# Shaping a nanobody against a Ras-associating domain

The starting design is a nanobody that sits with its CDR2 along a target strand and against the neighbouring helix. The target is a Ras-associating domain-containing protein from Clupeocephala, possibly just one domain of it.

Target: MELKVWVDGALRVVCGLSQNTSCQDVVISLAQAIGQTGRYVLIMKVRGTERPLVADECPLQQLVQLGQLASEVQFILRRNGSVLRNGPQEEEISAVK

Starting design: QVKLQESGGGLVQPGESLTLSCAVSVRGSRFNAMGWYRQAPGKQREMVASIPSSGIAVYLDSVKGRFTVSRDNTKNTVKLQMNSLKPEDTAIYYCNALRFEGFRQEQYWGQGTQVTVSS

Modelled complex:
Amino acid sequence: MELKVWVDGALRVVCGLSQNTSCQDVVISLAQAIGQTGRYVLIMKVRGTERPLVADECPLQQLVQLGQLASEVQFILRRNGSVLRNGPQEEEISAVK
Amino acid sequence: QVKLQESGGGLVQPGESLTLSCAVSVRGSRFNAMGWYRQAPGKQREMVASIPSSGIAVYLDSVKGRFTVSRDNTKNTVKLQMNSLKPEDTAIYYCNALRFEGFRQEQYWGQGTQVTVSS
């Protein structure tokens, strides 16, 4: 199963998901794929309304709960808390809890 | 020290397939992610496909369904199967490996292999 996620204006497809795949697993995989550390939030956007997912929520289960609206959902990965990146990275990759 | 060596590039016709392979001089399990980037003339290098240690592969949307990344940790290789190639896929393809060591990230790059899809 797969999930499409917007990252810095580029649409990425995350593959190999299950109904039990957590938001944290998705965030870690995306951040590792783009080579960036930091704290991220995975946002579920429906008709202009944004809802951040917490680390232990499962994005595919959230889609099932939305029923017919699931086809309108956009997922967006946002870095939470801008930090200057010219120096050493002090943060591990994580989802917002 | 860490060396990445790509192979499998070439000139093909639209619709044809290529398999890129990347050999890594150290155990692949030491990397948090391995994958492929590409750079066409006059464009910025872009991520094409990546496979983090989780096994959850990530693709650029425009190649999803045509390209498949795979990783063989026992042979320290990463491969990119490219099907249904289009002229837009013409680029130098780079193997990439990423390791987080404490709070630092390290990236390793191959020298690149040319893929040309005839117009």

All structures and binding effects here come from computation, not measurement. Numbering runs sequentially along each chain, without an antibody scheme.

Binder residues 57, 59 and 61 pair backbones with target Cys15, Val13 and Leu11. Framework Asp61 and Lys64 form salt bridges with target Lys4 and Glu2. Each variant makes swaps in the best binder so far, called the parent sequence; the contact partners named are the target's.

## 1. Pro52Tyr/Phe100Asn/Gln105Ser

CDR2's Pro52 rests on target Ser29 and Gln32. In CDR3, Phe100 contacts Thr37 and Ile93, and Gln105 hydrogen-bonds to Gly35's backbone. What do these swaps do?

Prediction: The variant underperforms in silico. Tyr52 gains backbone hydrogen bonds, but Asn100 and Ser105 make only glancing contact, and binder Ser54 loses its bond to Ser29. The losses probably outweigh the gains.

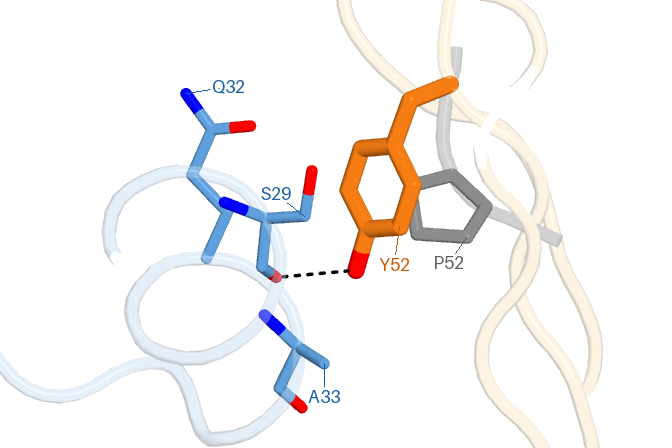
Pro52Tyr beside target Ser29, Gln32 and Ala33, with the old side chain gray, the new orange and target residues blue. Dashes in these pictures mark polar contacts in a single prediction; a bond that most other predictions lack is treated as absent in the text.

## 2. Ala33Arg/Tyr59Gly/Leu98Gly

CDR1's Ala33 touches target Gln32, Tyr59 packs against Cys15, and CDR3's Leu98 meets Gly35. How do an arginine and two glycines fare?

Prediction: Binding is predicted to be far weaker, with no reliable placement. Glycine removes packing and may loosen the paired strand.

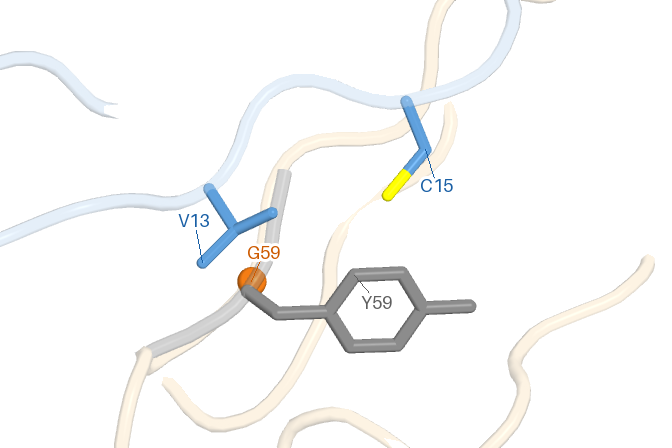
Tyr59Gly with target Val13 and Cys15.

## 3. Ala33Gln/Ser54Trp/Ala57Phe

Binder Ala33 contacts target Gln32, while CDR2's Ser54 and Ala57 hydrogen-bond to Ser29 and Cys15. What does extra bulk bring?

Prediction: The variant underperforms badly in silico. Phe57 adds packing on Cys15, but Trp54 finds no lasting partner, and binder Pro52 and Leu98 lose their contacts. The helix-facing side may be displaced.

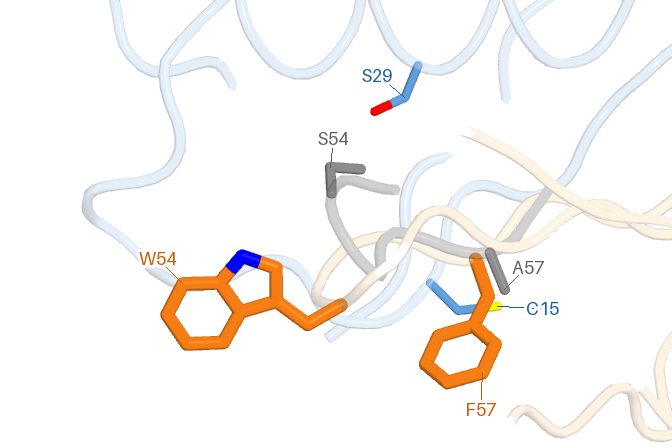
Ala57Phe and Ser54Trp with target Cys15 and Ser29.

## 4. Ile56Gln/Val58Ala/Phe103Ser

Ile56 lies against target Leu17 and Ser29, Val58 against Arg12, Val14, Leu30 and Ala33, and CDR3's Phe103 against Glu90. What follows from less hydrophobic side chains?

Prediction: Modelled binding falls sharply, leaving the pose uncertain. Alanine probably underfills the hydrophobic patch between strand and helix.

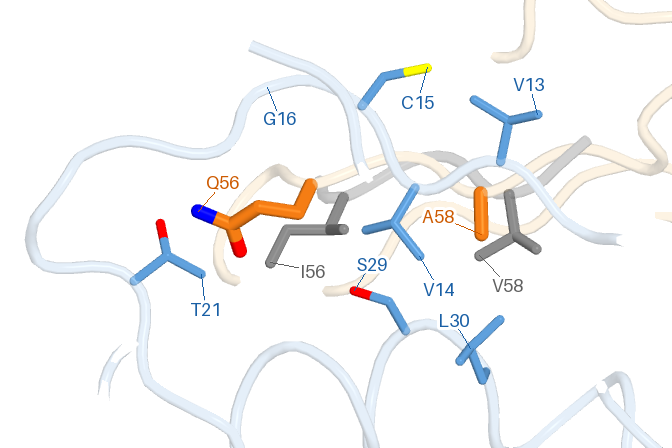
Ile56Gln and Val58Ala near target Val14, Ser29 and Leu30.

## 5. Pro52Leu/Val58Trp/Phe103His

Pro52 touches the target helix, Val58 sits between helix and strand, and Phe103 meets Glu90. How does this combination compare?

Prediction: It is predicted to bind much more weakly, and no convincing complex emerges. Tryptophan may be too large for the space valine occupies.

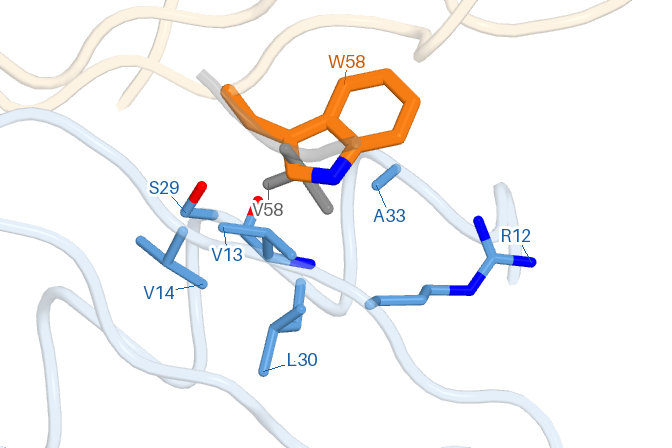
Val58Trp among target Val14, Leu30 and Ala33.

## 6. Ala33Thr/Ser54Gln/Val58Ser

Binder Ala33 and Ser54 meet target Gln32 and Ser29, while Val58 covers Val14 and Leu30. What happens with three polar replacements?

Prediction: The variant falls far behind in silico, without a dependable pose. Burying serine's hydroxyl among nonpolar groups is plausibly costly.

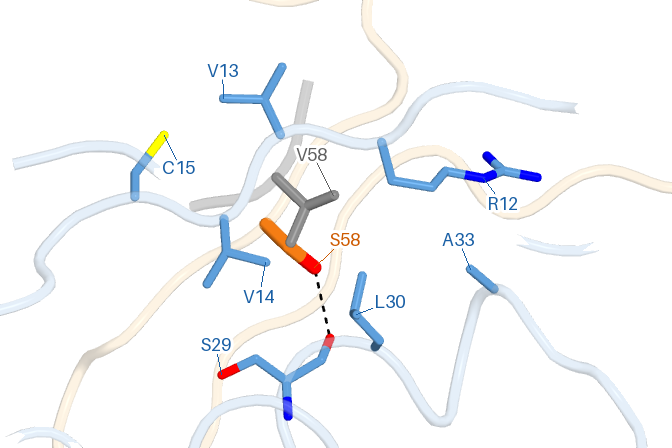
Val58Ser among target Val14, Leu30 and Ala33.

## 7. Ala33Lys/Pro52Met/Val58Ile

Binder Ala33, Pro52 and Val58 all touch the target helix. What do longer side chains do?

Prediction: This variant outperforms in silico and becomes the parent sequence. Lys33 hydrogen-bonds to target Ala33's backbone, Met52 packs on Ser29 and Ala33, and Ile58 trades Arg12 for Ser29. Framework Tyr37 gains a bond to Ile34's backbone. A closer helix fit seems to outweigh contacts lost by binder Ser54, Leu98 and Phe100, though no single swap can be credited.

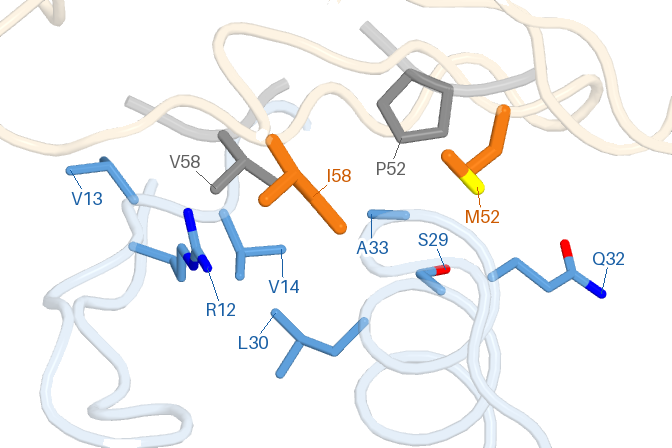
Val58Ile and Pro52Met near target Val14, Ser29, Leu30 and Ala33.

## 8. Phe100Ile/Gln105Ser/Glu106Tyr

In CDR3, Phe100 now grazes target Gln32, Gln105 rests on Thr37, and Glu106 has no regular partner. How does reshaping this loop play out?

Prediction: Tighter binding is predicted, and all three swaps carry forward. Ile100 and binder Leu98 both pack against Gln32, suggesting the loop settles better on the helix. Ser105 and Tyr106 only brush the target.

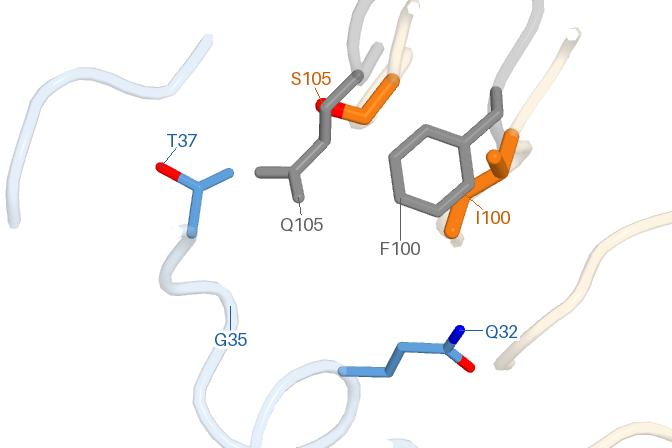
Gln105Ser and Phe100Ile with target Gln32, Gly35 and Thr37.

## 9. Ser50Arg/Ser105Thr/Tyr108Gln

CDR2's Ser50 sits against target Ala33, Ser105 skims Thr37 and Ile93, and CDR3's Tyr108 makes no steady contact. What is the effect?

Prediction: The variant is expected to bind far more weakly and lacks a trustworthy pose. Arginine may not fit where serine meets the helix.

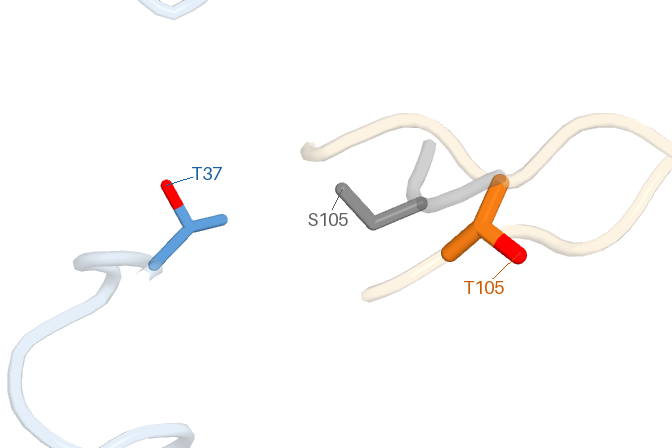
Ser105Thr near target Thr37, overlaid on the parent's pose.

## 10. Lys33Arg/Ser50Met/Ser105Arg

Lys33 and Ser50 both contact target Ala33, and Ser105 lies near Thr37. What comes of enlarging all three?

Prediction: In silico, it underperforms by a wide margin. Arg33 bonds to Gln32's backbone, Met50 contacts Ala33 and Arg105 reaches Thr37, but binder Tyr37 loses both hydrogen bonds to the helix. Bulk at 50 may again be responsible.

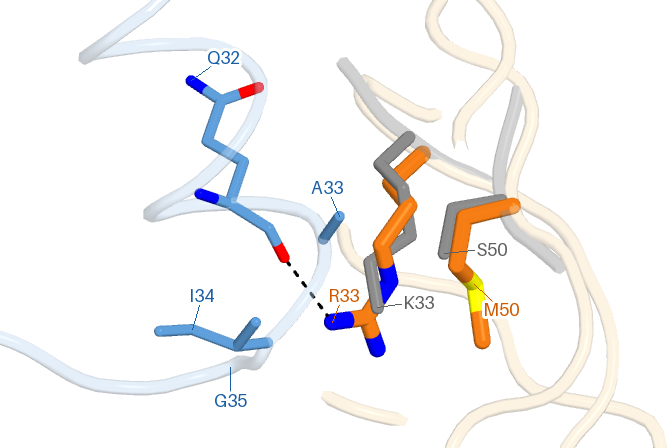
Lys33Arg and Ser50Met beside target Gln32, Ala33 and Ile34.

## 11. Ser54Asn/Ala57Ile/Phe103Gly

Ser54 and Phe103 now lack steady partners, while Ala57 pairs with target Cys15. Where does this variant land?

Prediction: It is predicted to bind more tightly and becomes the parent sequence. Asn54 restores a hydrogen bond to Ser29, perhaps through its longer reach. Ile57 keeps the backbone pairing, Gly103 stays clear, and binder Met52 and Ile56 add helix contacts.

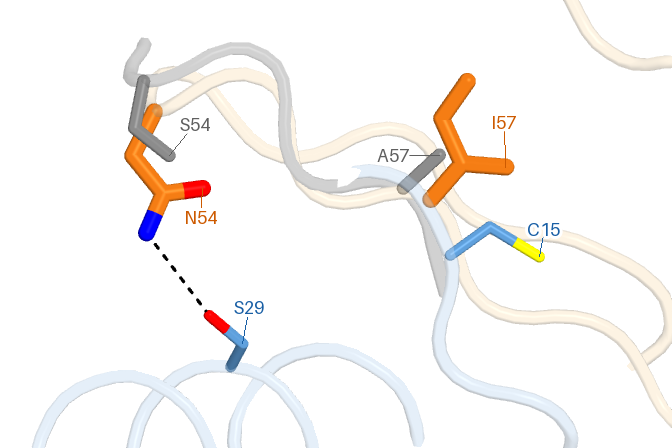
Ala57Ile and Ser54Asn with target Cys15 and Ser29.

## 12. Ile58Phe/Tyr59Ala/Tyr106Gln

Ile58 covers target Val14 and Leu30, Tyr59 lies on Cys15, and Tyr106 has no consistent contact. What if the aromatic bulk is redistributed?

Prediction: Computed binding drops steeply, with no clear pose. Phenylalanine may crowd the patch while alanine uncovers Cys15.

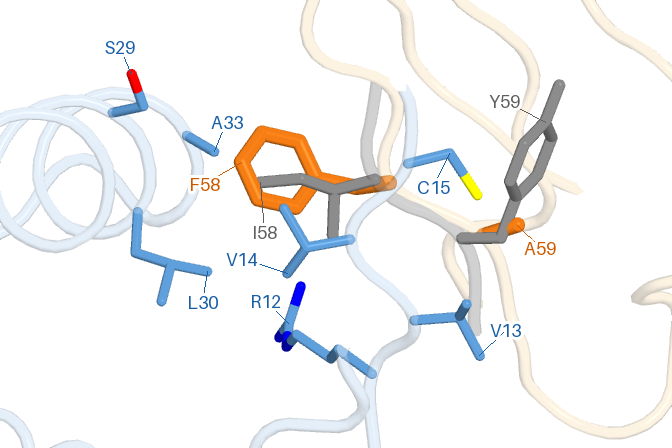
Ile58Phe and Tyr59Ala near target Val14, Cys15 and Leu30.

## 13. Arg30Ile/Met52Asp/Gly102Arg

Met52 spans target Ser29, Gln32 and Ala33; CDR1's Arg30 and CDR3's Gly102 have no steady partners. How does moving charges affect binding?

Prediction: Weaker binding is predicted. Asp52 hydrogen-bonds to Ser29, but methionine's packing and binder Asn54's bond disappear. Since Ile30 and Arg102 remain unengaged, position 52 is the likeliest cause.

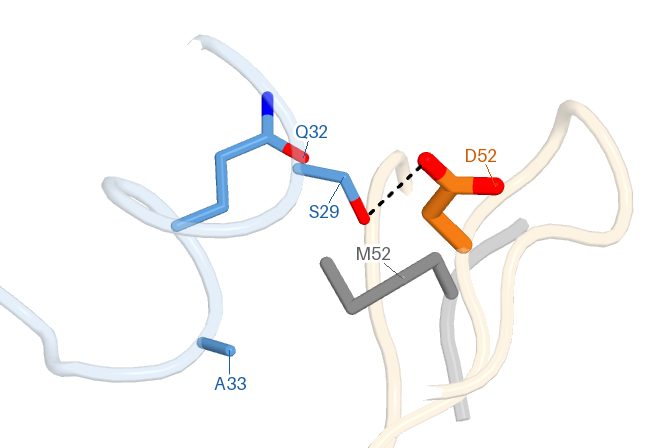
Met52Asp with target Ser29, Gln32 and Ala33.

## 14. Asn32Gln/Ile57Phe/Gly103Asn

CDR1's Asn32 grazes target Gln32, Ile57 pairs with Cys15, and Gly103 stays clear. What do larger residues offer?

Prediction: The variant roughly ties in silico and is not kept. Phe57 preserves the pairing and packs on Cys15 and Gly16; the other two swaps change little. Phenylalanine here therefore seems unlikely to explain variant 3.

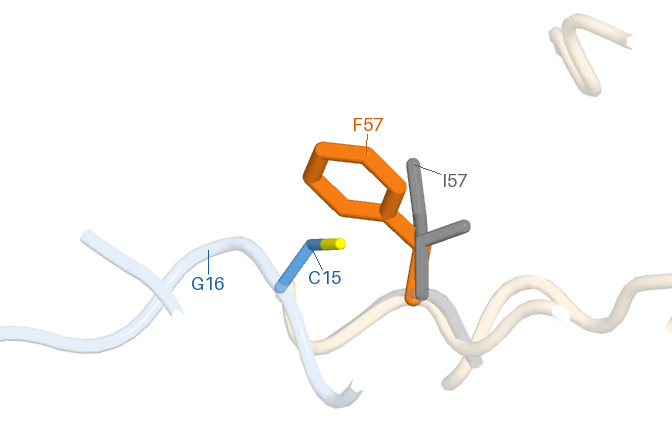
Ile57Phe with target Cys15 and Gly16.

## 15. Asn32Ser/Ile58Met/Ile100His

Asn32 brushes target Gln32, Ile100 packs against it, and Ile58 fills the hydrophobic patch. How do these replacements compare?

Prediction: Much weaker binding is expected. Met58 keeps the same partners, but His100 only skims Gln32, and binder Tyr37, Ser50 and Met52 each lose a helix contact. Flexible methionine may position the helix less firmly, although histidine could also be responsible.

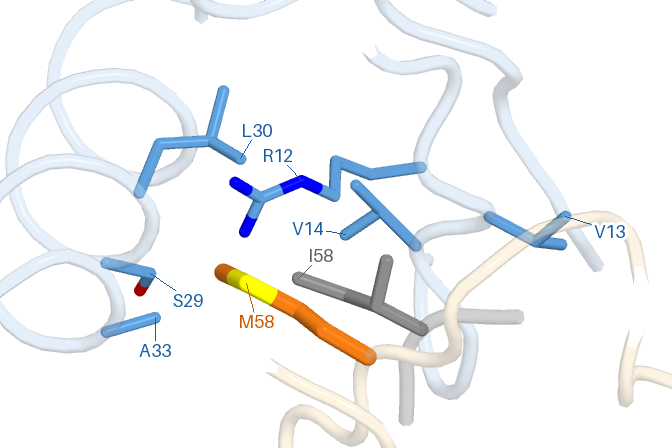
Ile58Met among target Val14, Ser29, Leu30 and Ala33.

## 16. Ile56Tyr/Ser105Thr/Tyr106Trp

Ile56 contacts target Leu17 and Ser29, Ser105 grazes Thr37, and Tyr106 is unengaged. What do larger rings and a threonine do?

Prediction: Modelled binding is about unchanged, so the parent sequence stays. Tyr56 packs on Gly16, Leu17, Thr21 and Asp25 and hydrogen-bonds to Thr21. Thr105 reaches Ile93, while binder Leu98 leaves Gln32. The contacts do not clearly explain the lack of gain.

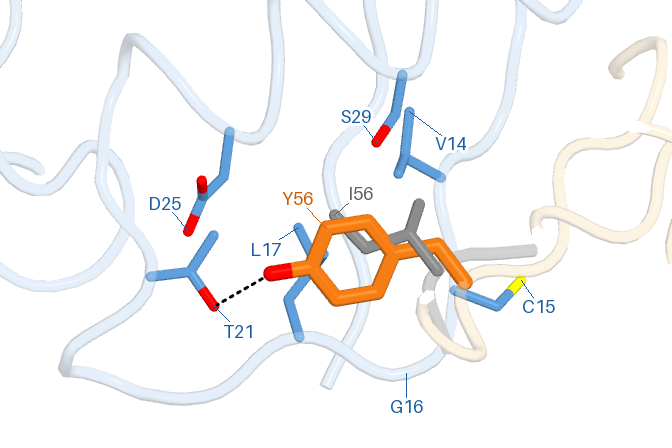
Ile56Tyr with target Gly16, Leu17, Thr21 and Asp25.

## 17. Lys33Leu/Ile58Tyr/Ser105Leu

Lys33 bonds to target Ala33's backbone, Ile58 sits on Val14 and Leu30, and Ser105 skims Thr37. What results from two leucines and a tyrosine?

Prediction: The variant underperforms heavily in silico, with no credible placement. Leucine cannot make lysine's side-chain hydrogen bond, and a ring at 58 probably crowds the patch again.

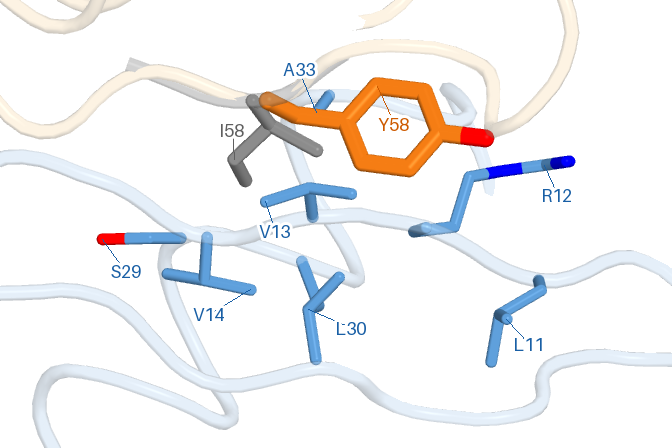
Ile58Tyr near target Val14, Leu30 and Ala33, overlaid on the parent's pose.

## What the target wants

The best design is variant 11, which also carries the swaps of variants 7 and 8. It is predicted to bind far more tightly than the start, with a confidently modelled interface.

Final design: QVKLQESGGGLVQPGESLTLSCAVSVRGSRFNKMGWYRQAPGKQREMVASIMSNGIIIYLDSVKGRFTVSRDNTKNTVKLQMNSLKPEDTAIYYCNALRIEGGRSYQYWGQGTQVTVSS

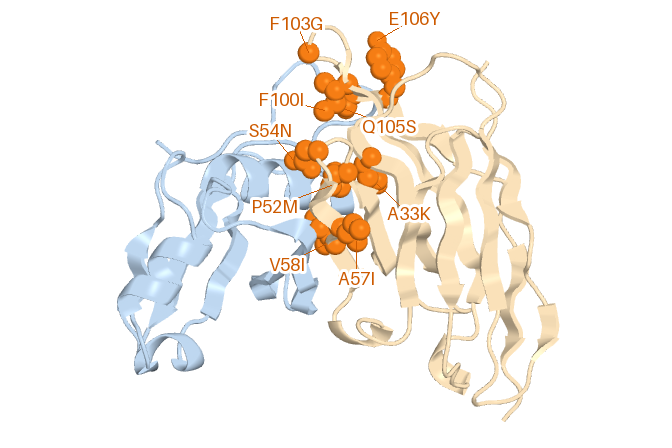
The final complex, with the target pale blue, the binder pale orange and side chains that differ from the start as orange spheres.

The predictions favor backbone pairing through binder positions 57, 59 and 61, keeping Tyr59 and the salt bridges of Asp61 and Lys64. At 58 they favor a branched hydrophobic residue, isoleucine or valine, against target Val14 and Leu30. Along the target helix, they favor hydrogen bonds from binder Lys33, Tyr37 and Asn54, a small Ser50, and nonpolar packing from Met52, Leu98 and Ile100. Positions 56 and 57 appear to tolerate aromatic rings.

Because swaps always come in threes, individual preferences remain inferences. The predictions argue against small, polar or aromatic residues at 58, and possibly methionine there, as well as bulk at 50, aspartate at 52 and stripping the ring from 59.